Biochemist: The target is a cysteine-rich small domain-containing protein from Coriobacteriaceae.

Target sequence: MAAGEDGTVGSAGRAADAPAGAPTEHFKFFNHTACEFYPCHDMPAEELNCLFCFCPLYCLGSECGGNFRYVGEAGDIKDCSACTVPHRRENYGYIMEQFARVQEVAAERRR

Starting binder: SNHSLRLFMLKQMAMKAAPSQEEIEEALYAFHKAMHYLMIIEFYGPHLSKSFKRKLRREMKRSIRKMEKEVKKVKSKRARKNFKKMIKILKQQL

Here is the predicted structure of the unmutated complex.
């Protein structure tokens, strides 16, 4: 199979954007094709990151920076079904940077 | 919740410790399934009946057993250690 040898695949270009000598960084991306809901968003497989499914920023409510809406009779169900923020491969750093805020919210609930 | 953040961080540590995702993929799948059940209870619990929550916990328990089985196949000692911590935390939520 020589179909990919012409070098026009966009995924190859993204891999080439990594700094020279960088680690593989395989821990920053997980595409879960065996998921019963796969694909939950219309995104290329190389961009759909499943690491942060059930987004860790959920508890930040309206301050999460994502695309959400509140639904239900009391308006108390946070619907994130249209949000791609935790699933975009490029947002790994953003999500990890928010963990301090998540920790603060968890500590406040103990008070 | 505090245990959710710990589970995410342990997952990242296990993934960093493994030489490839293929080695840990089945353990990760079982973890994500258990995590999905736990998060449904955590996010939507006030809107769920007691009987439905019990059903979710039974499914979570099955997913944890699958995770235990797959973790035994993980060759990396550091990855196995992190997965075992994840299993302990998940069991505490049953």
């Amino acid at each position: 199979m020589a179909a990919g040898e012409d070098g026009t695949v966009g995924s190859a270009g993204r891999a080439a954007d990594a700094p020279a000598g960088a680690p593989t960084e395989h821990f920053k991306f997980f595409n879960h094709t065996a998921c019963e809901f796969y694909p939950c968003h219309d995104m290329p497989a190389e961009e759909l990151n499943c690491l942060f499914c059930f987004c860790p920023l959920y508890c930040l409510g309206s301050e999460c920076g994502g695309n959400f809406r509140y639904v239900g009779e009391a308006g108390d169900i946070k619907d994130c079904s249209a949000c791609t923020v935790p699933h975009r491969r490029e947002n790994y750093g953003y999500i990890m940077e928010q963990f301090a805020r998540v920790q603060e919210v968890a500590a406040e609930r103990r008070r | 919740s505090n245990h959710s953040l710990r589970l995410f961080m342990l997952k990242q540590m296990a993934m960093k410790a493994a030489p490839s995702q293929e080695e840990i993929e089945e353990a990760l799948y079982a973890f994500h399934k258990a995590m999905h059940y736990l998060m449904i209870i955590e996010f939507y619990g006030p809107h769920l009946s007691k009987s439905f929550k019990r059903k979710l916990r039974r499914e979570m328990k099955r997913s944890i057993r699958k995770m235990e089985k797959e973790v035994k196949k993980v060759k990396s000692k550091r990855a196995r250690k992190n997965f075992k911590k994840m299993i302990k935390i998940l069991k505490q939520q049953l």

Structural biologist: Every structure and binding outcome here is a computational prediction, not a measurement.

Biochemist: What does Q12S do in the binder's first helix?

Structural biologist: It is expected to hurt. Gln12 hydrogen-bonds to the target's Tyr92 and Phe27 backbone and rests against Leu51. Serine is probably too short to reach them, though the variant cannot be placed reliably.

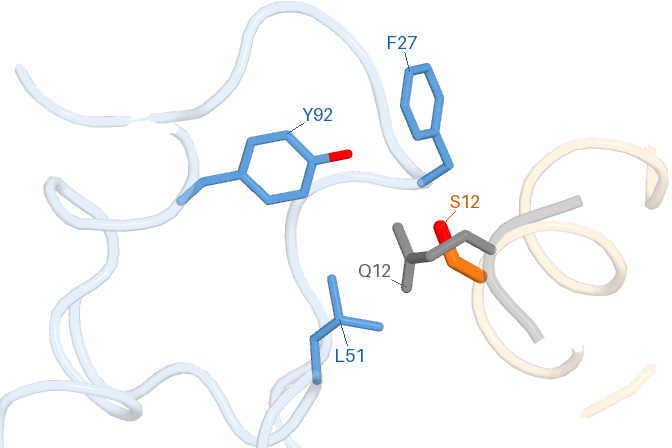
Q12S beside target Phe27, Leu51 and Tyr92, with the old side chain gray, the new orange and target residues blue. These views use one predicted model apiece and draw its polar contacts as dashes; a bond that most other predictions lack is treated as absent in the text.

Biochemist: What about M15Y with Y29N?

Structural biologist: That variant is predicted to bind much more weakly. Met15 lies against target Phe27 and Leu51, and Tyr29, in the second helix, against target His32 and Ala34. The new arrangement is uncertain, and either change could be responsible.

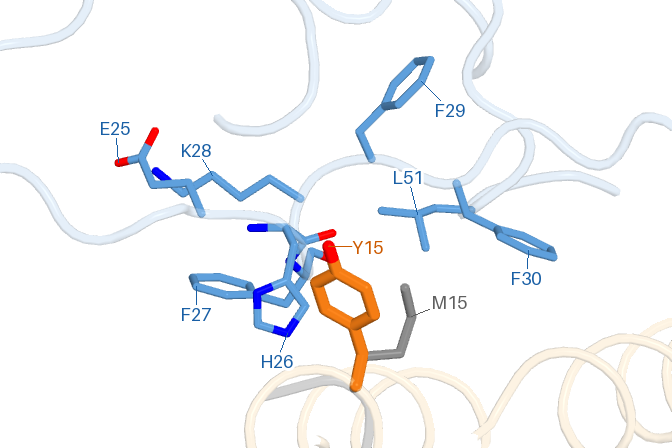
M15Y overlaid on the earlier pose, near target His26, Phe27 and Leu51.

Biochemist: And N2I together with Q21Y?

Structural biologist: They are expected to hurt badly. Asn2 only grazes target Ala106, whereas Gln21 hydrogen-bonds to the target backbone at His26 and Phe29. Losing those bonds is plausible, but the new contacts are unclear and neither change is isolated.

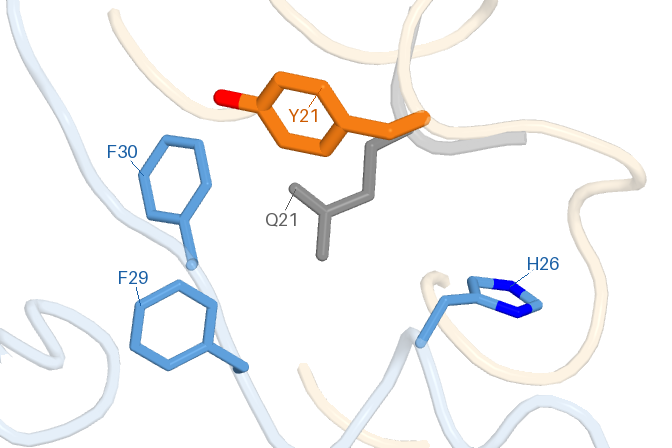
Q21Y overlaid on the earlier pose, near target His26, Phe29 and Phe30.

Biochemist: How do K16F and F43L fare?

Structural biologist: The pair is predicted to bind more weakly. Lys16 leans on target Phe27, and Phe43 on target Phe54 and Tyr58. Without a dependable model of the variant, I can't say which contact suffers.

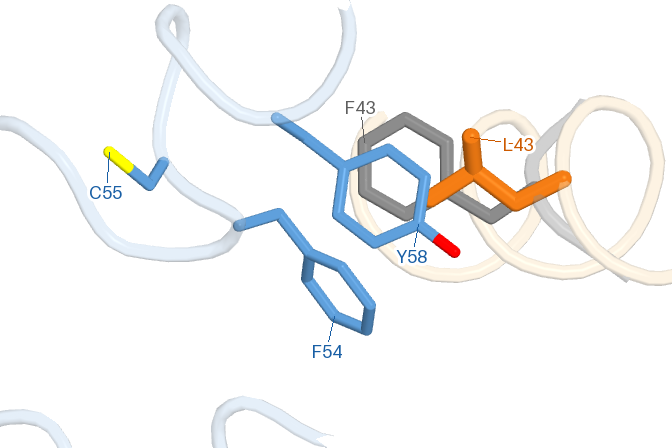
F43L overlaid on the earlier pose, near target Phe54, Cys55 and Tyr58.

Biochemist: What happens with L28V, in the second helix?

Structural biologist: Weaker binding is predicted. Leu28 sits against target Phe30. The shorter valine may fall short of that ring, although its position is uncertain.

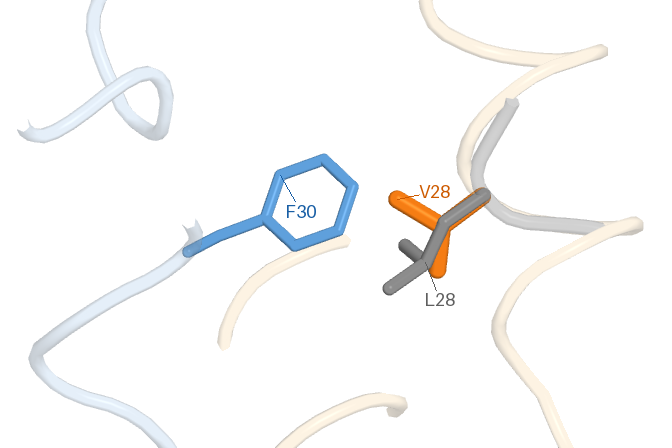
L28V overlaid on the earlier pose, near target Phe30.

Biochemist: And L5D plus H32V?

Structural biologist: These are expected to hurt greatly, leaving no trustworthy placement. Leu5 contacts target Phe99 and Gln103, and the binder's His32 meets target Phe30. A charged aspartate probably suits that aromatic surface poorly, but either change may contribute.

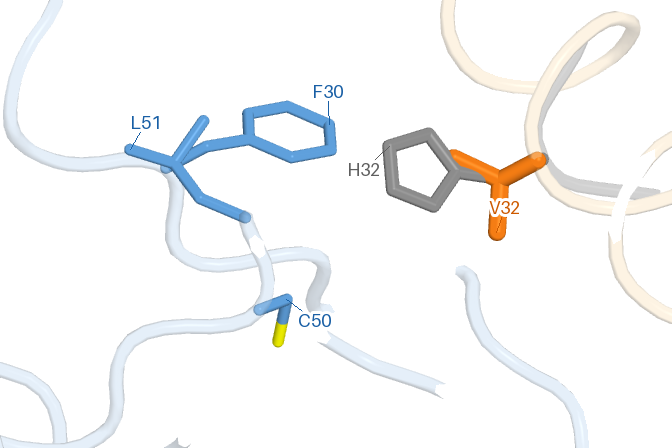
H32V overlaid on the earlier pose, near target Phe30, Cys50 and Leu51.

Biochemist: What does H36I do, further along the second helix?

Structural biologist: It is expected to help, and this variant replaces the starting binder as the current lead. Histidine and isoleucine both touch target Phe54, but the nonpolar isoleucine may fit that hydrophobic surface better.

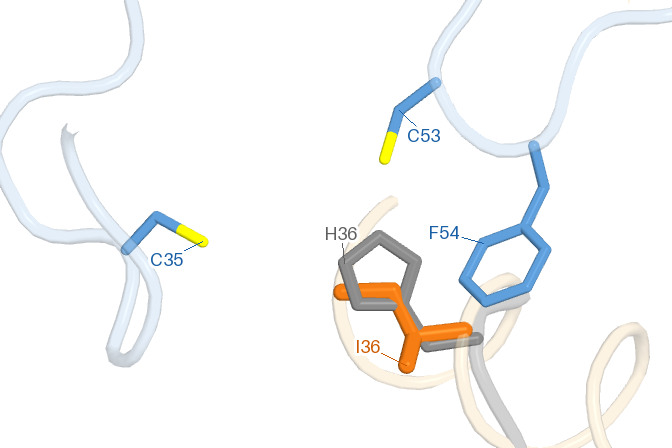
H36I beside target Cys35, Cys53 and Phe54.

Biochemist: How about H32L on that background?

Structural biologist: It is predicted to bind much more weakly, with no clear docking position. The binder's His32 lies against target Phe30. Since the variant carrying valine here also suffers, I infer that histidine's flat ring or polar nitrogens matter.

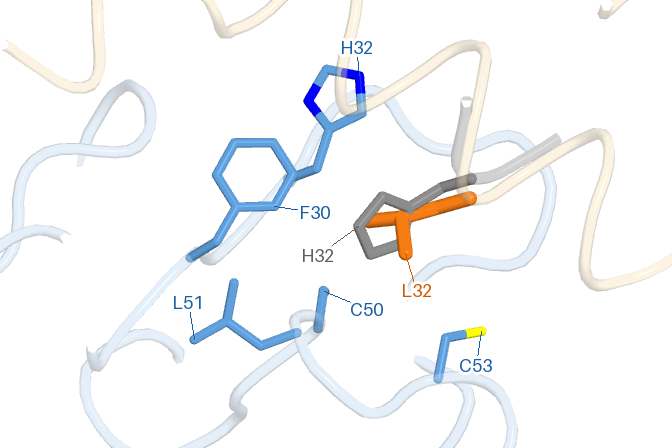
H32L beside target Phe30, His32, Cys50, Leu51 and Cys53.

Biochemist: And K33R, next door?

Structural biologist: That change is expected to hurt. Lys33 forms a salt bridge with target Glu36. Arginine keeps the charge, and with its placement unresolved, the contacts don't explain the result.

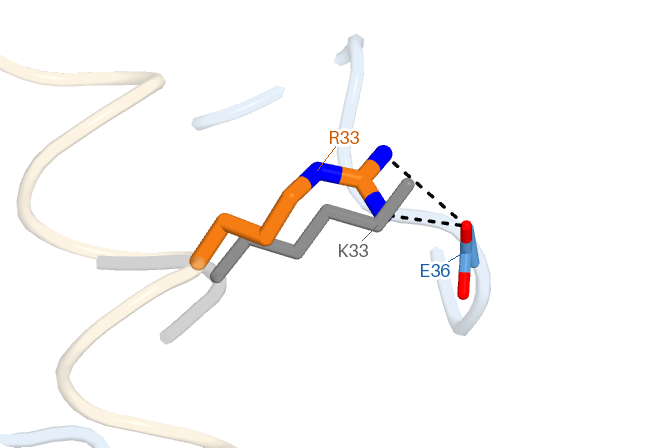
K33R beside target Glu36.

Biochemist: What comes of F43V?

Structural biologist: The variant is predicted to bind more weakly. Phe43 spans target Phe54 and Tyr58, while valine keeps only Tyr58, suggesting that this position needs reach.

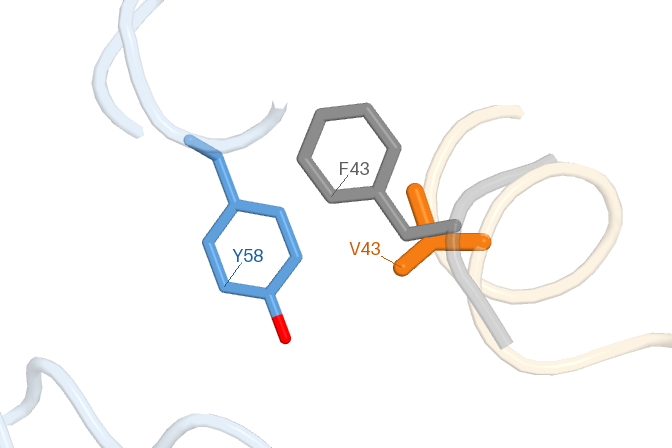
F43V near target Tyr58, with the old binder overlaid on the new pose.

Biochemist: What about I36V?

Structural biologist: It is expected to hurt. Valine is one carbon smaller than isoleucine and may cover target Phe54 less well, though the modelled complex is too uncertain to show that.

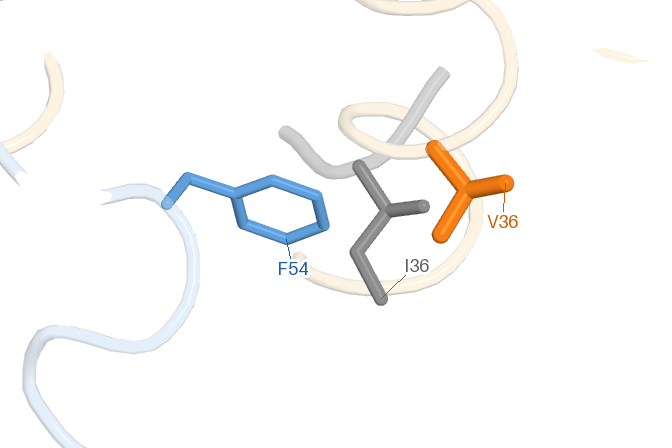
I36V beside target Phe54.

Biochemist: And F8M combined with Y29K?

Structural biologist: Much weaker binding is predicted. In the current lead, Phe8 meets target Phe52 and Phe99, and Tyr29 meets target Phe30, His32 and Ala34. Removing both rings may cost aromatic packing, but the new geometry is unreliable and their effects can't be separated.

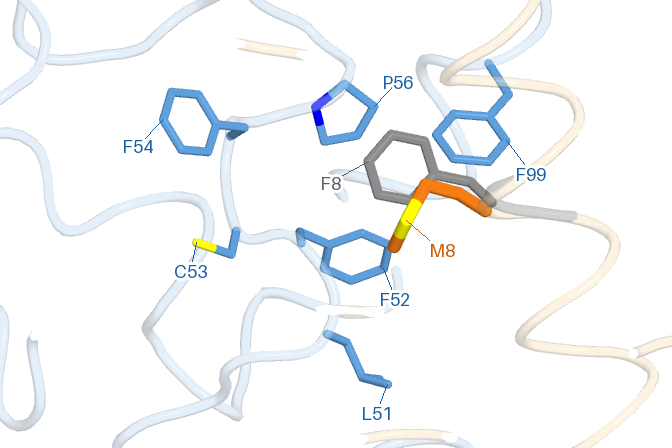
F8M overlaid on the earlier pose, near target Phe52, Pro56 and Phe99.

Biochemist: What does F43R do?

Structural biologist: It is predicted to bind much more tightly, and joins H36I in the current lead. Like phenylalanine, arginine lies against target Phe54 and Tyr58, but it also hydrogen-bonds to the backbone of Phe54 and Cys55. Length combined with a polar tip, which leucine and valine lack, probably explains the gain. Elsewhere, binder Gln12 gains packing against target Tyr92, while binder Lys33 loses its salt bridge.

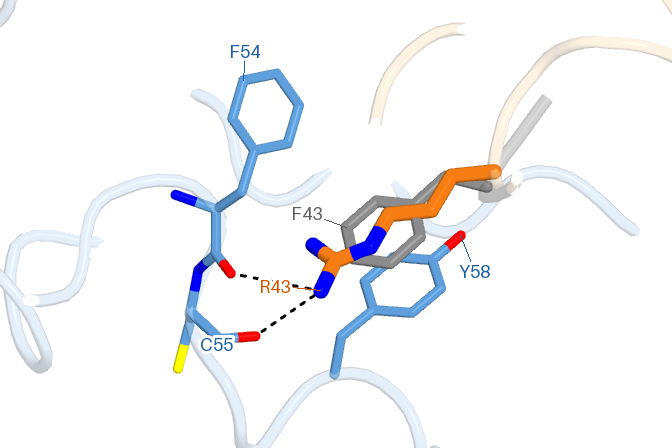
F43R beside target Phe54, Cys55 and Tyr58.

Biochemist: How about F8Y with I40M?

Structural biologist: Together they are expected to help, and both enter the current lead. Tyr8 keeps phenylalanine's contacts with target Phe52 and Pro56, regains Phe99 and hydrogen-bonds to the Cys53 backbone. Met40 touches target Phe54 as isoleucine does, and binder Ile36 now reaches target Cys53. The added hydroxyl is an appealing explanation, but neither change can take sole credit.

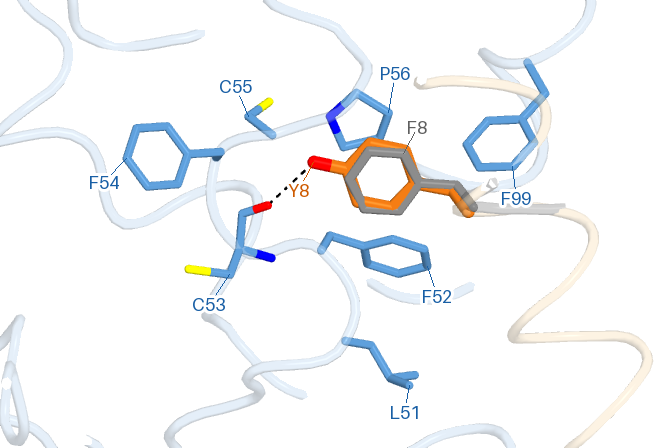
F8Y beside target Phe52, Cys53, Pro56 and Phe99.

Biochemist: And N2L, in the binder's opening loop?

Structural biologist: That is expected to hurt considerably. Asn2 rests against target Arg110, whereas leucine meets Ala106. Binder His32 also loses target Cys50, although Tyr8 gains a hydrogen bond to the target's Phe54 backbone. A polar residue may suit this spot, consistent with the variant carrying N2I, but the contacts hardly explain so large an effect.

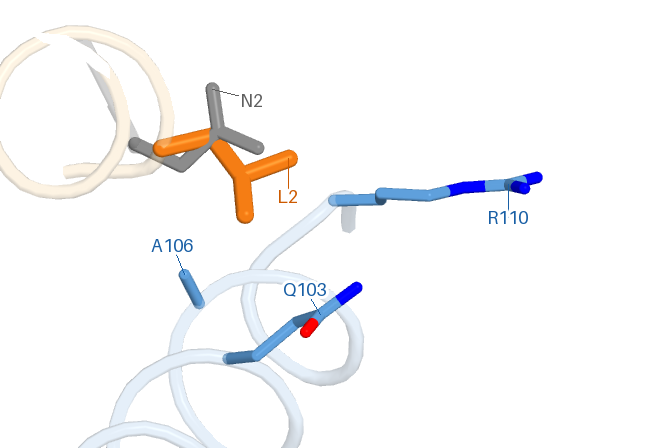
N2L beside target Gln103, Ala106 and Arg110.

Biochemist: How does L28M fare?

Structural biologist: It is predicted to bind more weakly. Methionine still touches target Phe30, and Tyr8 gains that same backbone bond. However, binder His32 and Ile36 lose target Cys35 and Cys53 respectively, and binder Tyr37 loses its hydrogen bond to target Glu36. Leucine's shape may seat the helix better than methionine or valine.

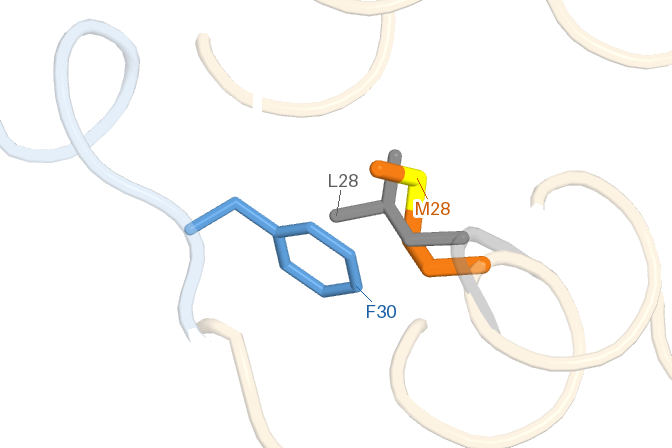
L28M beside target Phe30.

Biochemist: What about S1W and S20Q, both in loops?

Structural biologist: The pair is expected to hurt substantially. Ser1 has no stable partner, while tryptophan reaches target Tyr58 and Cys59. Gln20 gives up serine's faint contact with target His26. Despite some gains along the first helix, Tyr8 loses target Phe99, and Gln12 loses target Met96 and its bond to the Phe27 backbone. The helix may shift, though either change could be the cause.

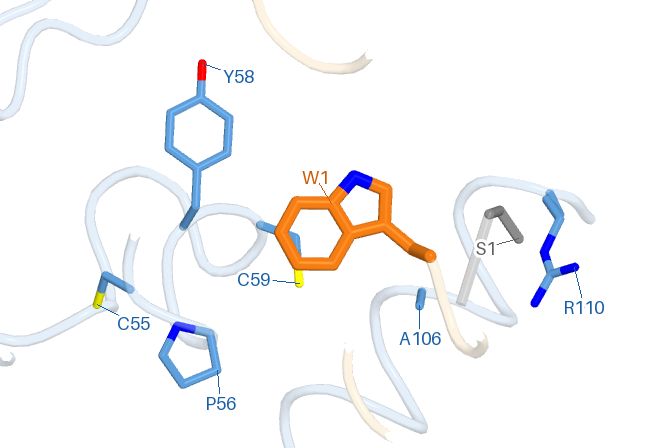
S1W beside target Tyr58, Cys59, Ala106 and Arg110.

Biochemist: Which design comes out best overall?

Structural biologist: The one carrying F8Y, H36I, I40M and F43R, which is predicted to bind much more tightly than the starting binder.

Its sequence: SNHSLRLYMLKQMAMKAAPSQEEIEEALYAFHKAMIYLMMIERYGPHLSKSFKRKLRREMKRSIRKMEKEVKKVKSKRARKNFKKMIKILKQQL

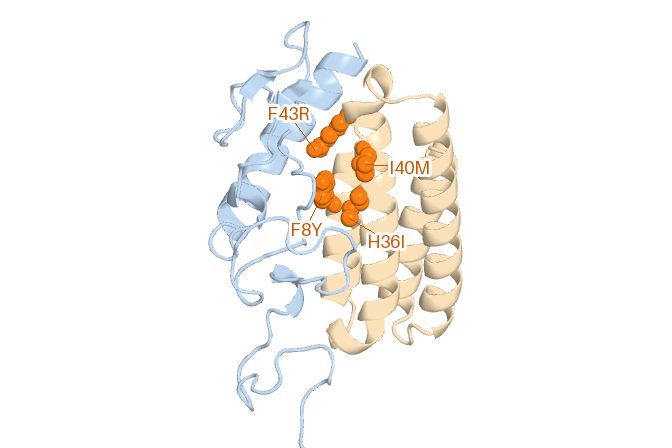
The final complex, with the target pale blue, the binder pale orange and side chains that differ from the start as orange spheres.

Biochemist: So what does this target want from a binder?

Structural biologist: The predictions favor helices that cover its aromatic residues while hydrogen-bonding to its backbone. On the first helix, Leu5 and Tyr8 cover target Phe99, Met15 covers target Phe27 and Leu51, and Tyr8 and Gln12 supply polar groups that reach the backbone.

On the second, Gln21 bonds to the target backbone, while Leu28, Tyr29 and His32 gather around target Phe30. The target's Phe54 takes hydrophobic Ile36, Met39 and Met40, along with Arg43, whose long side chain both packs and donates hydrogen bonds.

The predictions disfavor shorter side chains at binder positions 12, 28, 36 and 43, and leucine in place of Asn2 or His32. Even conservative changes such as L28M and K33R are expected to hurt, so shape appears to matter alongside hydrophobicity and charge.